The target is pseudoazurin, a small copper-binding electron carrier, here from Gammaproteobacteria. The site is a methionine-rich patch of loops beside the end of a helix, and the binder is an antibody Fv.

Target: MKKLAYTLLFTFFTLSTLAEEHVVKMLNAGKEGMMVFEPAVLSIKKGDTVKFVATDVSHNSSSVEGMIPEGADPWVGALSQDIEVTLTKEGVYVYQCTPHNMMAMVGVIKVESSSNLTQVKQRAESYKKTFLMNQERLDNYLSTI

Starting design: VH: DVQLQESGPGLVKPSQSLSLTCTVTGYSISSDSVQNWIRQFPGNKLEWMGYIKSSGSTNYNPSLKSRISITRDTSKNQFFLQLNSVTTEDTATYYCAILIDFLMYWGQGTLVTVSA VL: DIVLTQSPTIMSVSPGEKVTLTCSASSSVDQFFLYWYQQKPGSSPKVWIYSASNLESGVPARFSGSGSGTSYSLTISSMEAEDAASYFCLQIGLEAWTFGGGTKLELK

Computed backbone of the complex, before any changes:
């Protein structure tokens, strides 16, 4: 009697989906040039985790104010330290290495949809005025999603 | 090789405008870069005057903001300095410089004397 | 406004001595946009060290740069006659770019 009930319960529990962890390296140099996150553009599902790895020192990952989905939690990483963020709100997230903002050390995460992309592109027009190097980098990243 | 050449009058009268041209060869000023004017006074003090980015956006030293204009002509690969209402205190060697990545390339400099 | 302070203004050093030049910032600067320039009389300033610690091509290995935040230094392990020059630091910032006042390095 109990053995058959446990078999049905066990089969039912095998249908759960697993959240994924995605690795983003913080680098002095990579495929896109100097001062990069790799991958620089990442698409993930709601509830996935992104781990920013301090592969090179003197970098952090911090979300950019006004360039994340409404109601999403911002993050501010410490210099030269790994940080993990779990993203539960759908939309486009732009983040930066704070000390290297003038070099356009930025990245883009899309969580399932790009519903706020128009708002992000509008804010990007003023945000990218802070770039001295790689002045087109953020526009190029945003064009891919 | 990136090369910069300053040109313009070496003598300007007080209350007039100082106008200089920087001609760039070996790199397009419409490519990712920052075009600067820097001056060095008698006594060797260096002062950043301002820049124009490859995007066309400008930024000026606050001490000069009311008198300075930096513009460009991308078809000639040139950028320009205008400094209005000069006095003898504006006598300096004027350099143009371009930032590409982490490297700054300087012109040879041109002495501008403000004197009657 | 970030102020860069270089001291001393003049330094006299014997051949073979170790030299340390300092550049102090009034608030934290981006070490990747901290530069050292060498200038000899009659010449334009030349990039000597970029991004706080990277030697420009052709700079002798006896030179080094270090620092972060508000404190930066240029070191010569053993003074040579050709090293006599003025040395300036530069920071590149979002609002303004600023130079230090310079240190004139003389051979004693």
């Amino acid at each position: 009697m109990k053995k058959l009930a446990y078999t049905l319960l066990f089969t039912f529990f095998t249908l759960s989906t697993l959240a994924e962890e995605h690795v983003v390296k913080m680098l002095n140099a990579g495929k896109e040039g100097m001062m990069v996150f790799e991958p620089a553009v990442l698409s993930i599902k709601k509830g996935d985790t992104v781990k920013f790895v301090a592969t090179d020192v003197s970098h952090n990952s911090s979300s950019v104010e006004g360039m994340i989905p409404e109601g999403a939690d911002p993050w501010v990483g410490a210099l030269s330290q790994d940080i993990e963020v779990t993203l539960t709100k759908e939309g486009v997230y732009v983040y930066q290495c704070t000390p290297h903002n003038m070099m356009a050390m930025v990245g883009v995460i899309k969580v399932e949809s790009s519903s706020n992309l128009t708002q992000v592109k509008q804010r990007a027009e003023s945000y990218k005025k802070t770039f001295l190097m790689n002045q087109e980098r953020l526009d190029n990243y945003l064009s891919t999603i | 090789d990136v090369q910069l050449q300053e040109s313009g009058p070496g003598l300007v009268k007080p209350s007039q405008s100082l106008s200089l041209t920087c001609t760039v060869t070996g790199y397009s000023i419409s490519s990712d870069s920052v075009q600067n004017w820097i001056r060095q006074f008698p006594g060797n003090k260096l002062e950043w005057m301002g820049y124009i980015k490859s995007s066309g956006s400008t930024n000026y030293n606050p001490s000069l903001k009311s008198r300075i204009s930096i513009t460009r002509d991308t078809s000639k690969n040139q950028f320009f300095l205008q400094l209005n209402s000069v006095t003898t205190e504006d006598t300096a060697t004027y350099y143009c410089a371009i930032l590409i990545d982490f490297l700054m390339y300087w012109g040879q400099g041109t002495l501008v004397t403000v004197s009657a | 406004d970030i102020v860069l302070t270089q001291s001393p203004t003049i330094m006299s050093v014997s051949p073979g001595e170790k030299v340390t030049l300092t550049c102090s910032a009034s608030s934290s600067v981006d070490q990747f946009f901290l530069y050292w320039y060498q200038q000899k009389p009659g010449s334009s300033p030349k990039v000597w060290i970029y991004s706080a610690s990277n030697l420009e091509s052709g700079v002798p290995a006896r030179f080094s740069g270090s620092g972060s935040g508000t404190s930066y230094s240029l070191t010569i392990s053993s003074m040579e006659a050709e090293d006599a020059a003025s040395y300036f630091c530069l920071q590149i910032g979002l609002e303004a770019w600023t130079f230090g006042g310079g240190t004139k390095l003389e051979l004693k």

Structures and changes in binding are all predictions; none has been measured. Numbering runs sequentially along each chain, not by an antibody scheme. Each variant is compared with the parent sequence, the best design so far.

## Variant 1

What follows from heavy-chain K53E + light-chain F32T + W97V? Lys53 hydrogen-bonds to the backbone of target Lys129 and Phe131, Phe32 rests on target Met35, His100 and Met103, and Trp97 meets target Leu132.

Predicted affinity decreases sharply, and no reliable pose emerges. Removing a hydrogen-bond donor and two aromatic side chains together may leave too little to anchor the binder.

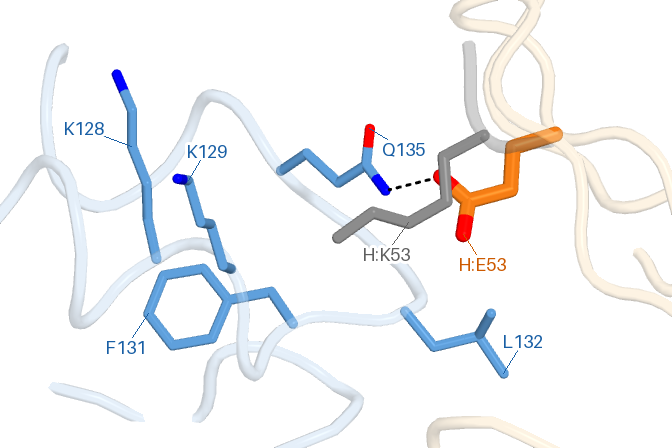
Heavy-chain K53E near target Lys129, Phe131 and Gln135, with the old side chain gray, the new one orange and the target blue. These views use one predicted model apiece and draw its polar contacts as dashes; the text follows the consensus of the predictions, so the two can differ.

## Variant 2

How does heavy-chain Y51F + F102I + light-chain I92N fare? Tyr51 contacts target Leu132, Phe102 lies against target Met34, Met103 and Met133, and Ile92 grazes target Met102 and Leu132.

The combination is predicted to be very damaging. With no dependable pose, the cause is uncertain, though isoleucine may cover the methionines less well than a flat ring.

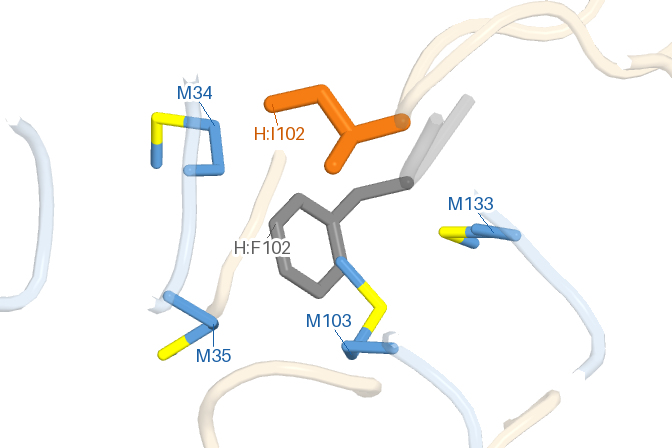
Heavy-chain F102I near target Met34, Met35, Met103 and Met133.

## Variant 3

What about heavy-chain K53H + light-chain D30L + W97M? Lys53 bonds to the target backbone, Asp30 skims the loop around target Pro99, and Trp97 contacts target Leu132.

This is a poorer predicted binder. His53 bonds to target Phe131 and Gln135 but misses Lys129, while Met97 makes no lasting contact. These losses may outweigh Leu30's new packing on target Pro99.

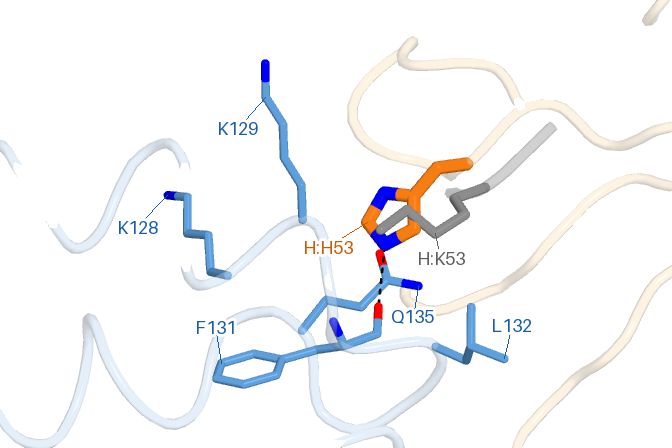
Heavy-chain K53H near target Lys129, Phe131 and Gln135.

## Variant 4

What does heavy-chain S33N + Y51T + light-chain I92L do? Ser33's backbone bonds to target Gln135, Tyr51 meets target Leu132, and Ile92 lies at the interface's margin.

Predicted affinity decreases. Asn33 and Thr51 both lose steady contact, while Leu92 stays marginal. Threonine is probably too short to replace the ring against target Leu132.

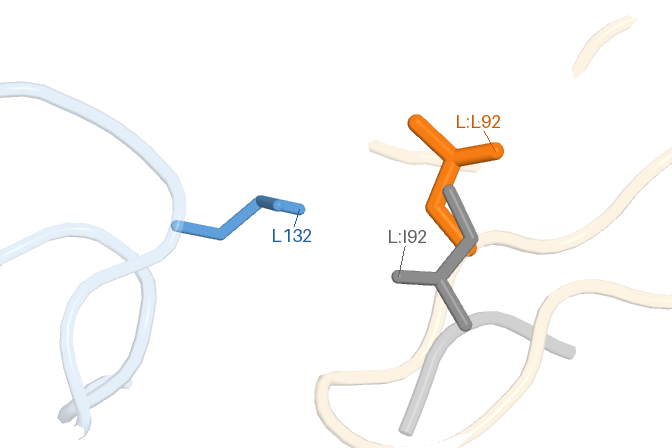
Light-chain I92L near target Leu132.

## Variant 5

What comes of heavy-chain D32A + S33G + L103D? Asp32 bonds to target Asn134 and Gln135, Ser33 bonds to Gln135, and Leu103 has no stable target contact.

The set is predicted to be helpful and is carried forward. Ala32 forms a backbone-to-backbone bond with target Asn134, Gly33 brushes target Met133, and Asp103 remains out of contact. Heavy-chain Leu99 and Asp101 gain packing on target Met133 and Met34, respectively, as Phe102 loses both. The loops may settle more favorably, but no single mutation can be credited.

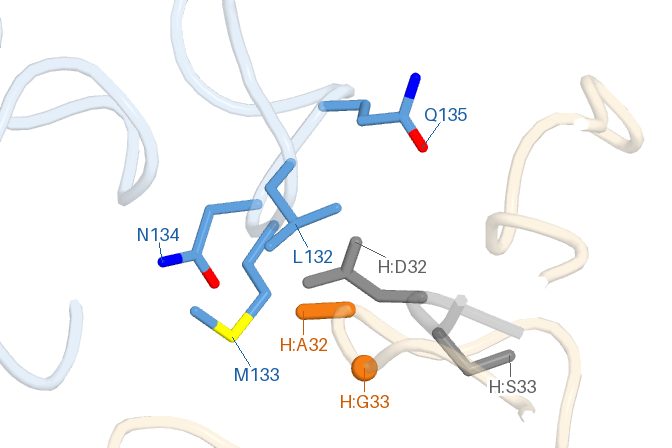
Heavy-chain D32A + S33G near target Met133, Asn134 and Gln135.

## Variant 6

How does light-chain F32I + I92L + L94A compare? Phe32 now lies on target Ser58 and Pro99, Ile92 is peripheral, and Leu94 rests on target Thr130.

It is a much poorer predicted binder. The pose shifts: Ile32 moves to target Met35, Ala94 only grazes target Met102, and heavy-chain Ala32 loses target Asn134. The smaller side chains at 32 and 94 probably brace the light chain less well.

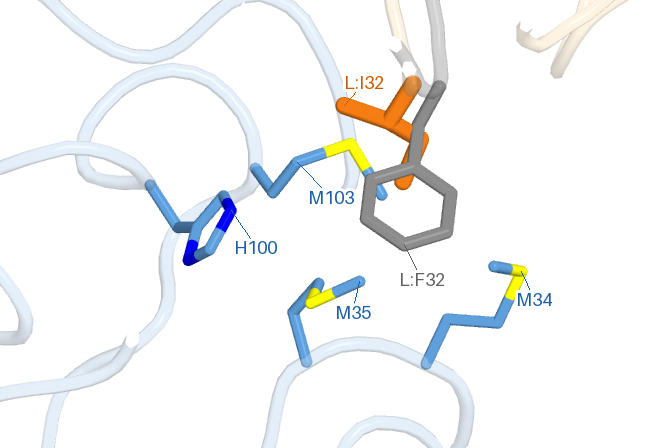
Light-chain F32I near target Met34, Met35, His100 and Met103, with the old binder laid onto the new pose.

## Variant 7

What happens with heavy-chain A32G + I100W + F102T? Ala32 contacts target Asn134, Ile100 skims target Met133, and Phe102 covers target Met35 and Met103.

The mutations are predicted to be harmful. Gly32 keeps the backbone bond but loses its packing, and neither Trp100 nor Thr102 holds a target contact. Less nonpolar contact with the methionines is a plausible cause.

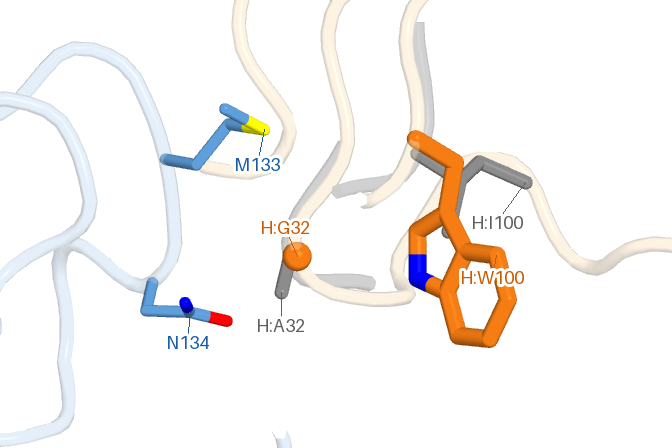
Heavy-chain A32G + I100W near target Met133 and Asn134.

## Variant 8

Where does heavy-chain L99Y + I100L + light-chain D30N lead? Leu99 packs against target Met133, Ile100 brushes the same residue, and Asp30 brushes target Pro99.

Predicted affinity increases, making this the parent sequence. Tyr99 spans target Leu132 and Met133, Leu100 stays marginal, and Asn30 bonds to the backbone of target Pro99. The broader ring and the amide, which can donate a hydrogen bond where aspartate cannot, may both contribute.

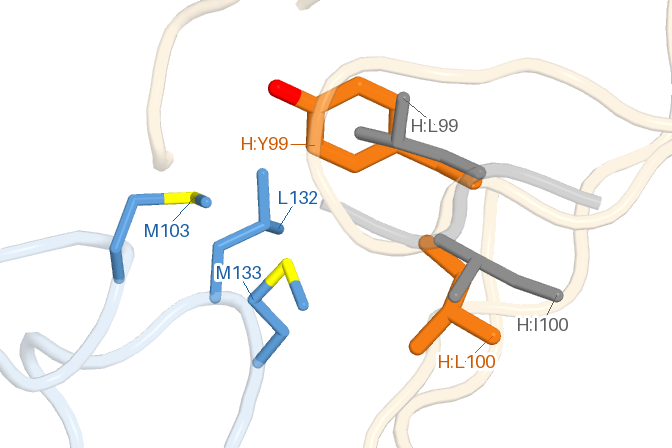
Heavy-chain L99Y + I100L near target Met103, Leu132 and Met133.

## Variant 9

What is the effect of light-chain Q31E? Gln31 has no persistent contact with the target.

The mutation is predicted to be harmless but brings no clear gain, so the parent sequence stays. Glu31 is also out of contact, which probably explains why the charge matters little.

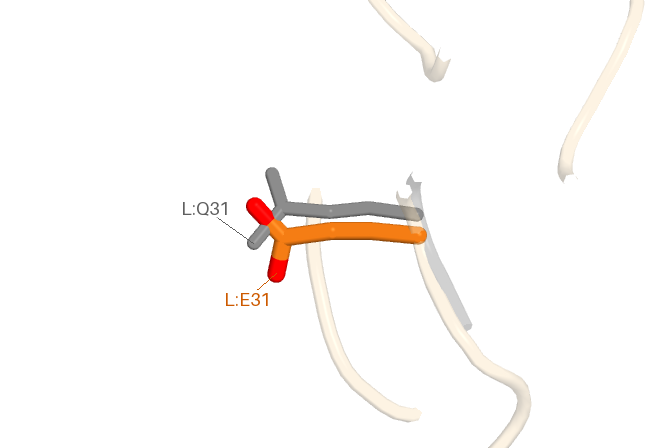
Light-chain Q31E, with no target residue close enough to be drawn.

## Variant 10

And light-chain L94K? Leu94 sits against target Thr130, at the end of the helix.

Predicted affinity decreases steeply. Lys94 reaches target Met102 as well as Thr130, but the pose shifts, and heavy-chain Ala32 and Lys53 lose their packing on target Asn134 and Leu132, respectively. A positive charge may be unwelcome beside a methionine and near target Lys129.

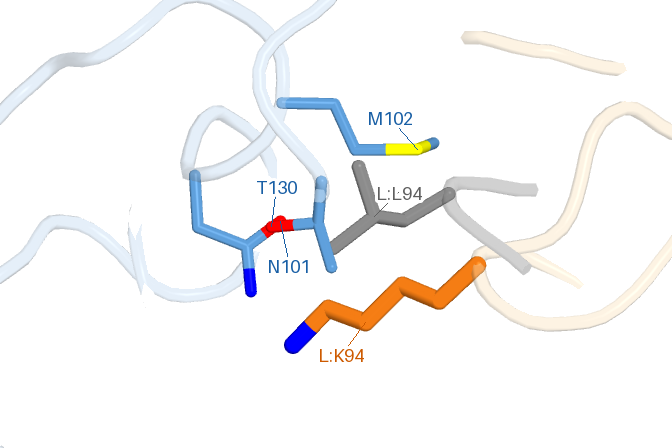
Light-chain L94K near target Met102 and Thr130, with the old binder laid onto the new pose.

## Variant 11

What results from heavy-chain A32P + D101Y + light-chain F32T? Ala32 bonds to the backbone of target Asn134, Asp101 touches target Met34, and Phe32 covers target Ser58, Pro99 and His100.

Together they are predicted to be very harmful, although Tyr101 reaches target Met34, Met35, Met103 and Met133 and bonds to Asn134. Pro32, lacking a backbone NH, loses its bond, and Thr32 loses target Ser58. These losses may dominate, or the tyrosine may crowd the interface.

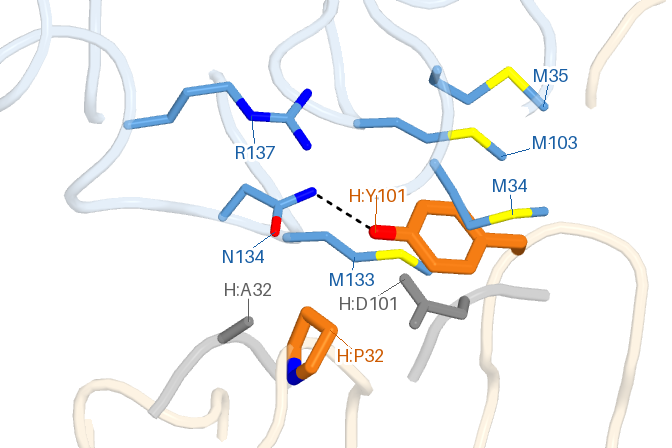
Heavy-chain D101Y + A32P near target Met34, Met35, Met103, Met133 and Asn134.

## Variant 12

How does heavy-chain L100I + F102L + light-chain L94K turn out? Leu100 grazes target Met133, Phe102 lies across target Met34, Met35 and Met103, and Leu94 meets target Thr130.

This is a far poorer predicted binder. Ile100 loses contact, Leu102 packs only on target Met133, and Lys94 trades target Thr130 for Met102. L94K alone carries a large predicted cost, so the heavy-chain mutations' share is unclear.

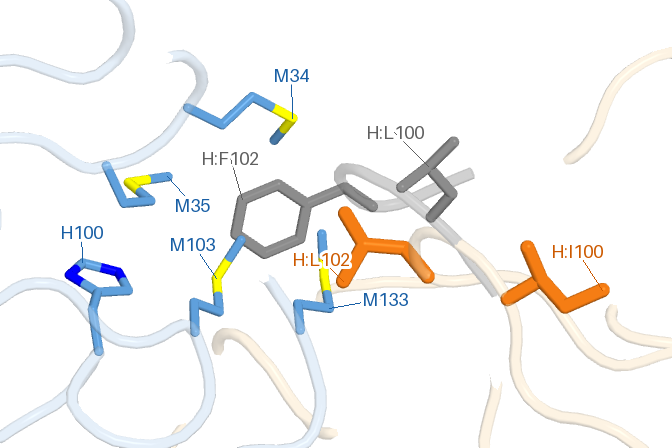
Heavy-chain F102L + L100I near target Met34, Met35, Met103 and Met133.

## Variant 13

What about heavy-chain K53I + light-chain L94R + W97F? Lys53 bonds to the backbone of target Lys129 and Phe131, Leu94 contacts target Thr130, and Trp97 contacts target Leu132.

Predicted affinity decreases greatly, with no trustworthy pose. Isoleucine cannot make lysine's side-chain bonds, and arginine again puts positive charge at 94; either could be responsible, as could the smaller ring at 97.

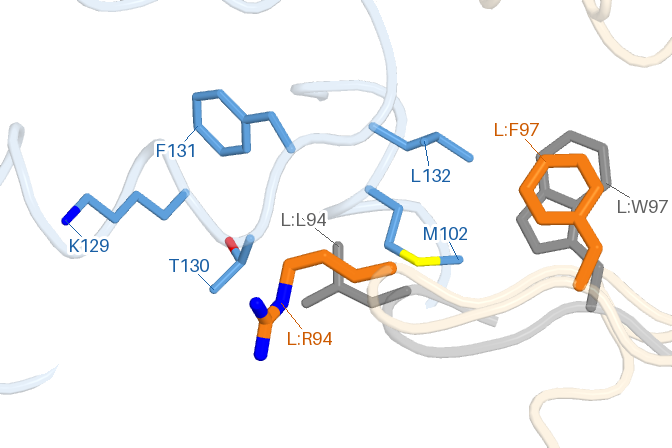
Light-chain L94R + W97F near target Met102, Thr130 and Leu132.

## Variant 14

What does heavy-chain Y51F + light-chain G93N + L94F bring? Tyr51 rests on target Leu132, Gly93 skims target Met102, and Leu94 rests on target Thr130.

The set is predicted to be tolerated, with little net change, and is not kept. Phe51 still meets target Leu132, suggesting the hydroxyl is dispensable. Asn93 stays peripheral, while Phe94 covers target Met102 and Thr130, a gain perhaps offset by heavy-chain Ala32 losing its backbone bond.

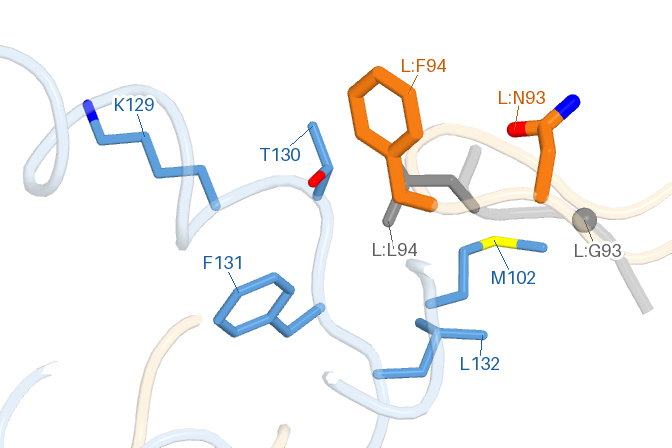
Light-chain L94F + G93N near target Met102, Thr130 and Leu132.

## Variant 15

What happens when heavy-chain A32D restores the starting residue? Ala32 packs against target Asn134 and bonds to its backbone.

The mutation is predicted to be advantageous and joins the parent sequence. Asp32 packs on target Met133 and Asn134 and bonds to the backbone of Asn134 and Gln135, although heavy-chain Lys53 lets go of target Lys129. A carboxylate suits backbone NH groups, which likely explains the gain. Variant 5 may therefore have improved despite D32A.

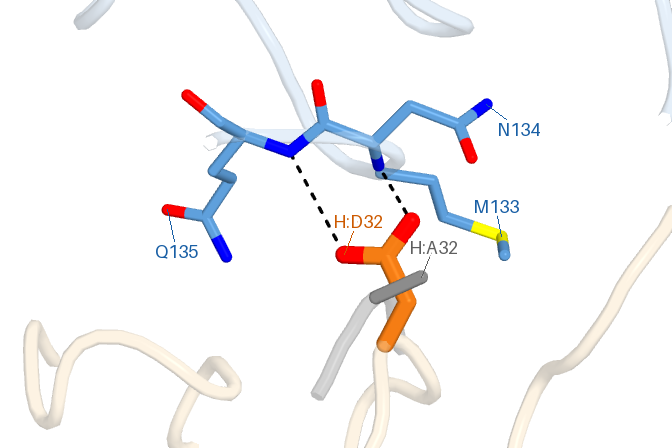
Heavy-chain A32D near target Met133, Asn134 and Gln135.

## Variant 16

How does heavy-chain Y99F + L100F + light-chain F32W perform? Tyr99 spans target Leu132 and Met133, Leu100 brushes Met133, and Phe32 covers target Ser58, Leu79, Pro99 and His100.

Predicted affinity is essentially unchanged, and the parent sequence stays. Phe99 exchanges target Leu132 for Met103, Phe100 packs on target Met133, and Trp32 keeps the same partners except Leu79. Swapping one ring for another seems to preserve most of the fit.

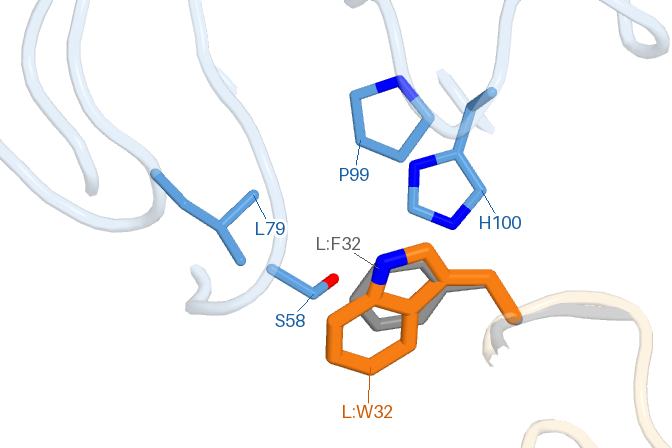
Light-chain F32W near target Ser58, Leu79, Pro99 and His100.

## Variant 17

What comes of heavy-chain V34L + light-chain N30Y + L94I? Val34 contacts target Leu132, Asn30 bonds to the backbone of target Pro99, and Leu94 meets target Thr130.

The combination is predicted to be severely damaging, and no convincing pose is found. Crowding around target Leu132, loss of the amide or a poorly fitting branch at 94 are all possibilities that this variant cannot separate.

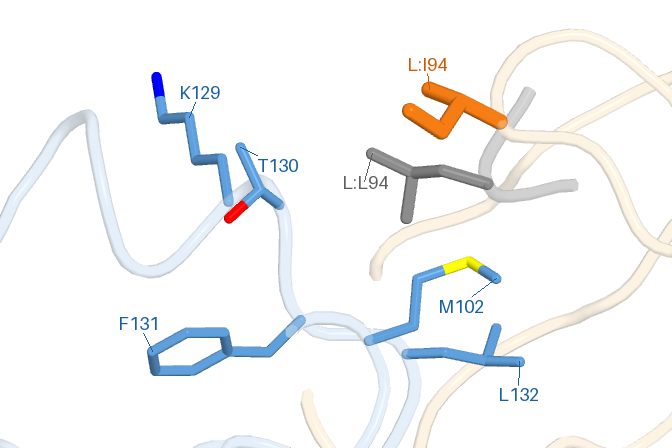
Light-chain L94I near target Met102 and Thr130, with the variant laid onto the earlier design's pose.

## The resulting design

The best design is variant 15, a far better predicted binder than the start, with a confidently modelled interface. It carries heavy-chain S33G + L99Y + I100L + L103D + light-chain D30N.

Final design: VH: DVQLQESGPGLVKPSQSLSLTCTVTGYSISSDGVQNWIRQFPGNKLEWMGYIKSSGSTNYNPSLKSRISITRDTSKNQFFLQLNSVTTEDTATYYCAIYLDFDMYWGQGTLVTVSA VL: DIVLTQSPTIMSVSPGEKVTLTCSASSSVNQFFLYWYQQKPGSSPKVWIYSASNLESGVPARFSGSGSGTSYSLTISSMEAEDAASYFCLQIGLEAWTFGGGTKLELK

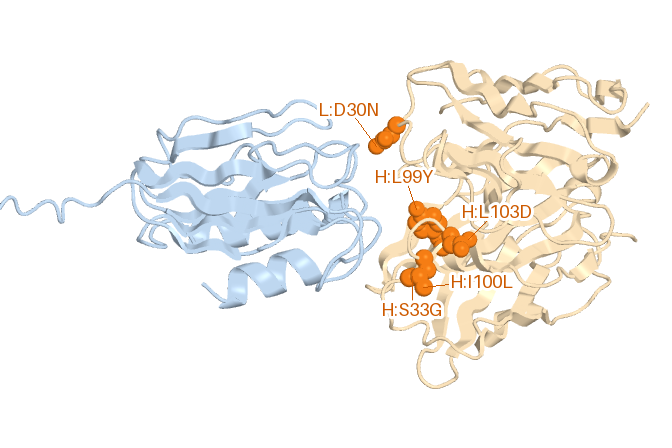
The whole final complex, with the target pale blue, the binder pale orange and side chains that differ from the start as orange spheres.

## What this target wants

The predictions favor aromatic cover for the target's nonpolar patch. Heavy-chain Phe102 lies over target Met34, Met35 and Met103, while heavy-chain Val34, Tyr51 and Tyr99 surround target Leu132. Light-chain Phe32 covers target Pro99 and His100, and light-chain Phe33 meets target Met102 and Met103. Alternative rings appear tolerated at heavy-chain 51 and 99 and light-chain 32.

They also favor polar side chains matched to the target backbone: heavy-chain Asp32 for Asn134 and Gln135, heavy-chain Lys53 for Phe131, and light-chain Asn30 for Pro99. Against target Thr130, light-chain 94 does best with leucine or phenylalanine.

The clearest thing to avoid is positive charge at light-chain 94. Every variant that removes the ring at heavy-chain 102 or light-chain 32, or replaces heavy-chain Lys53 or light-chain Trp97, is also a poorer predicted binder, though those mutations always come with others.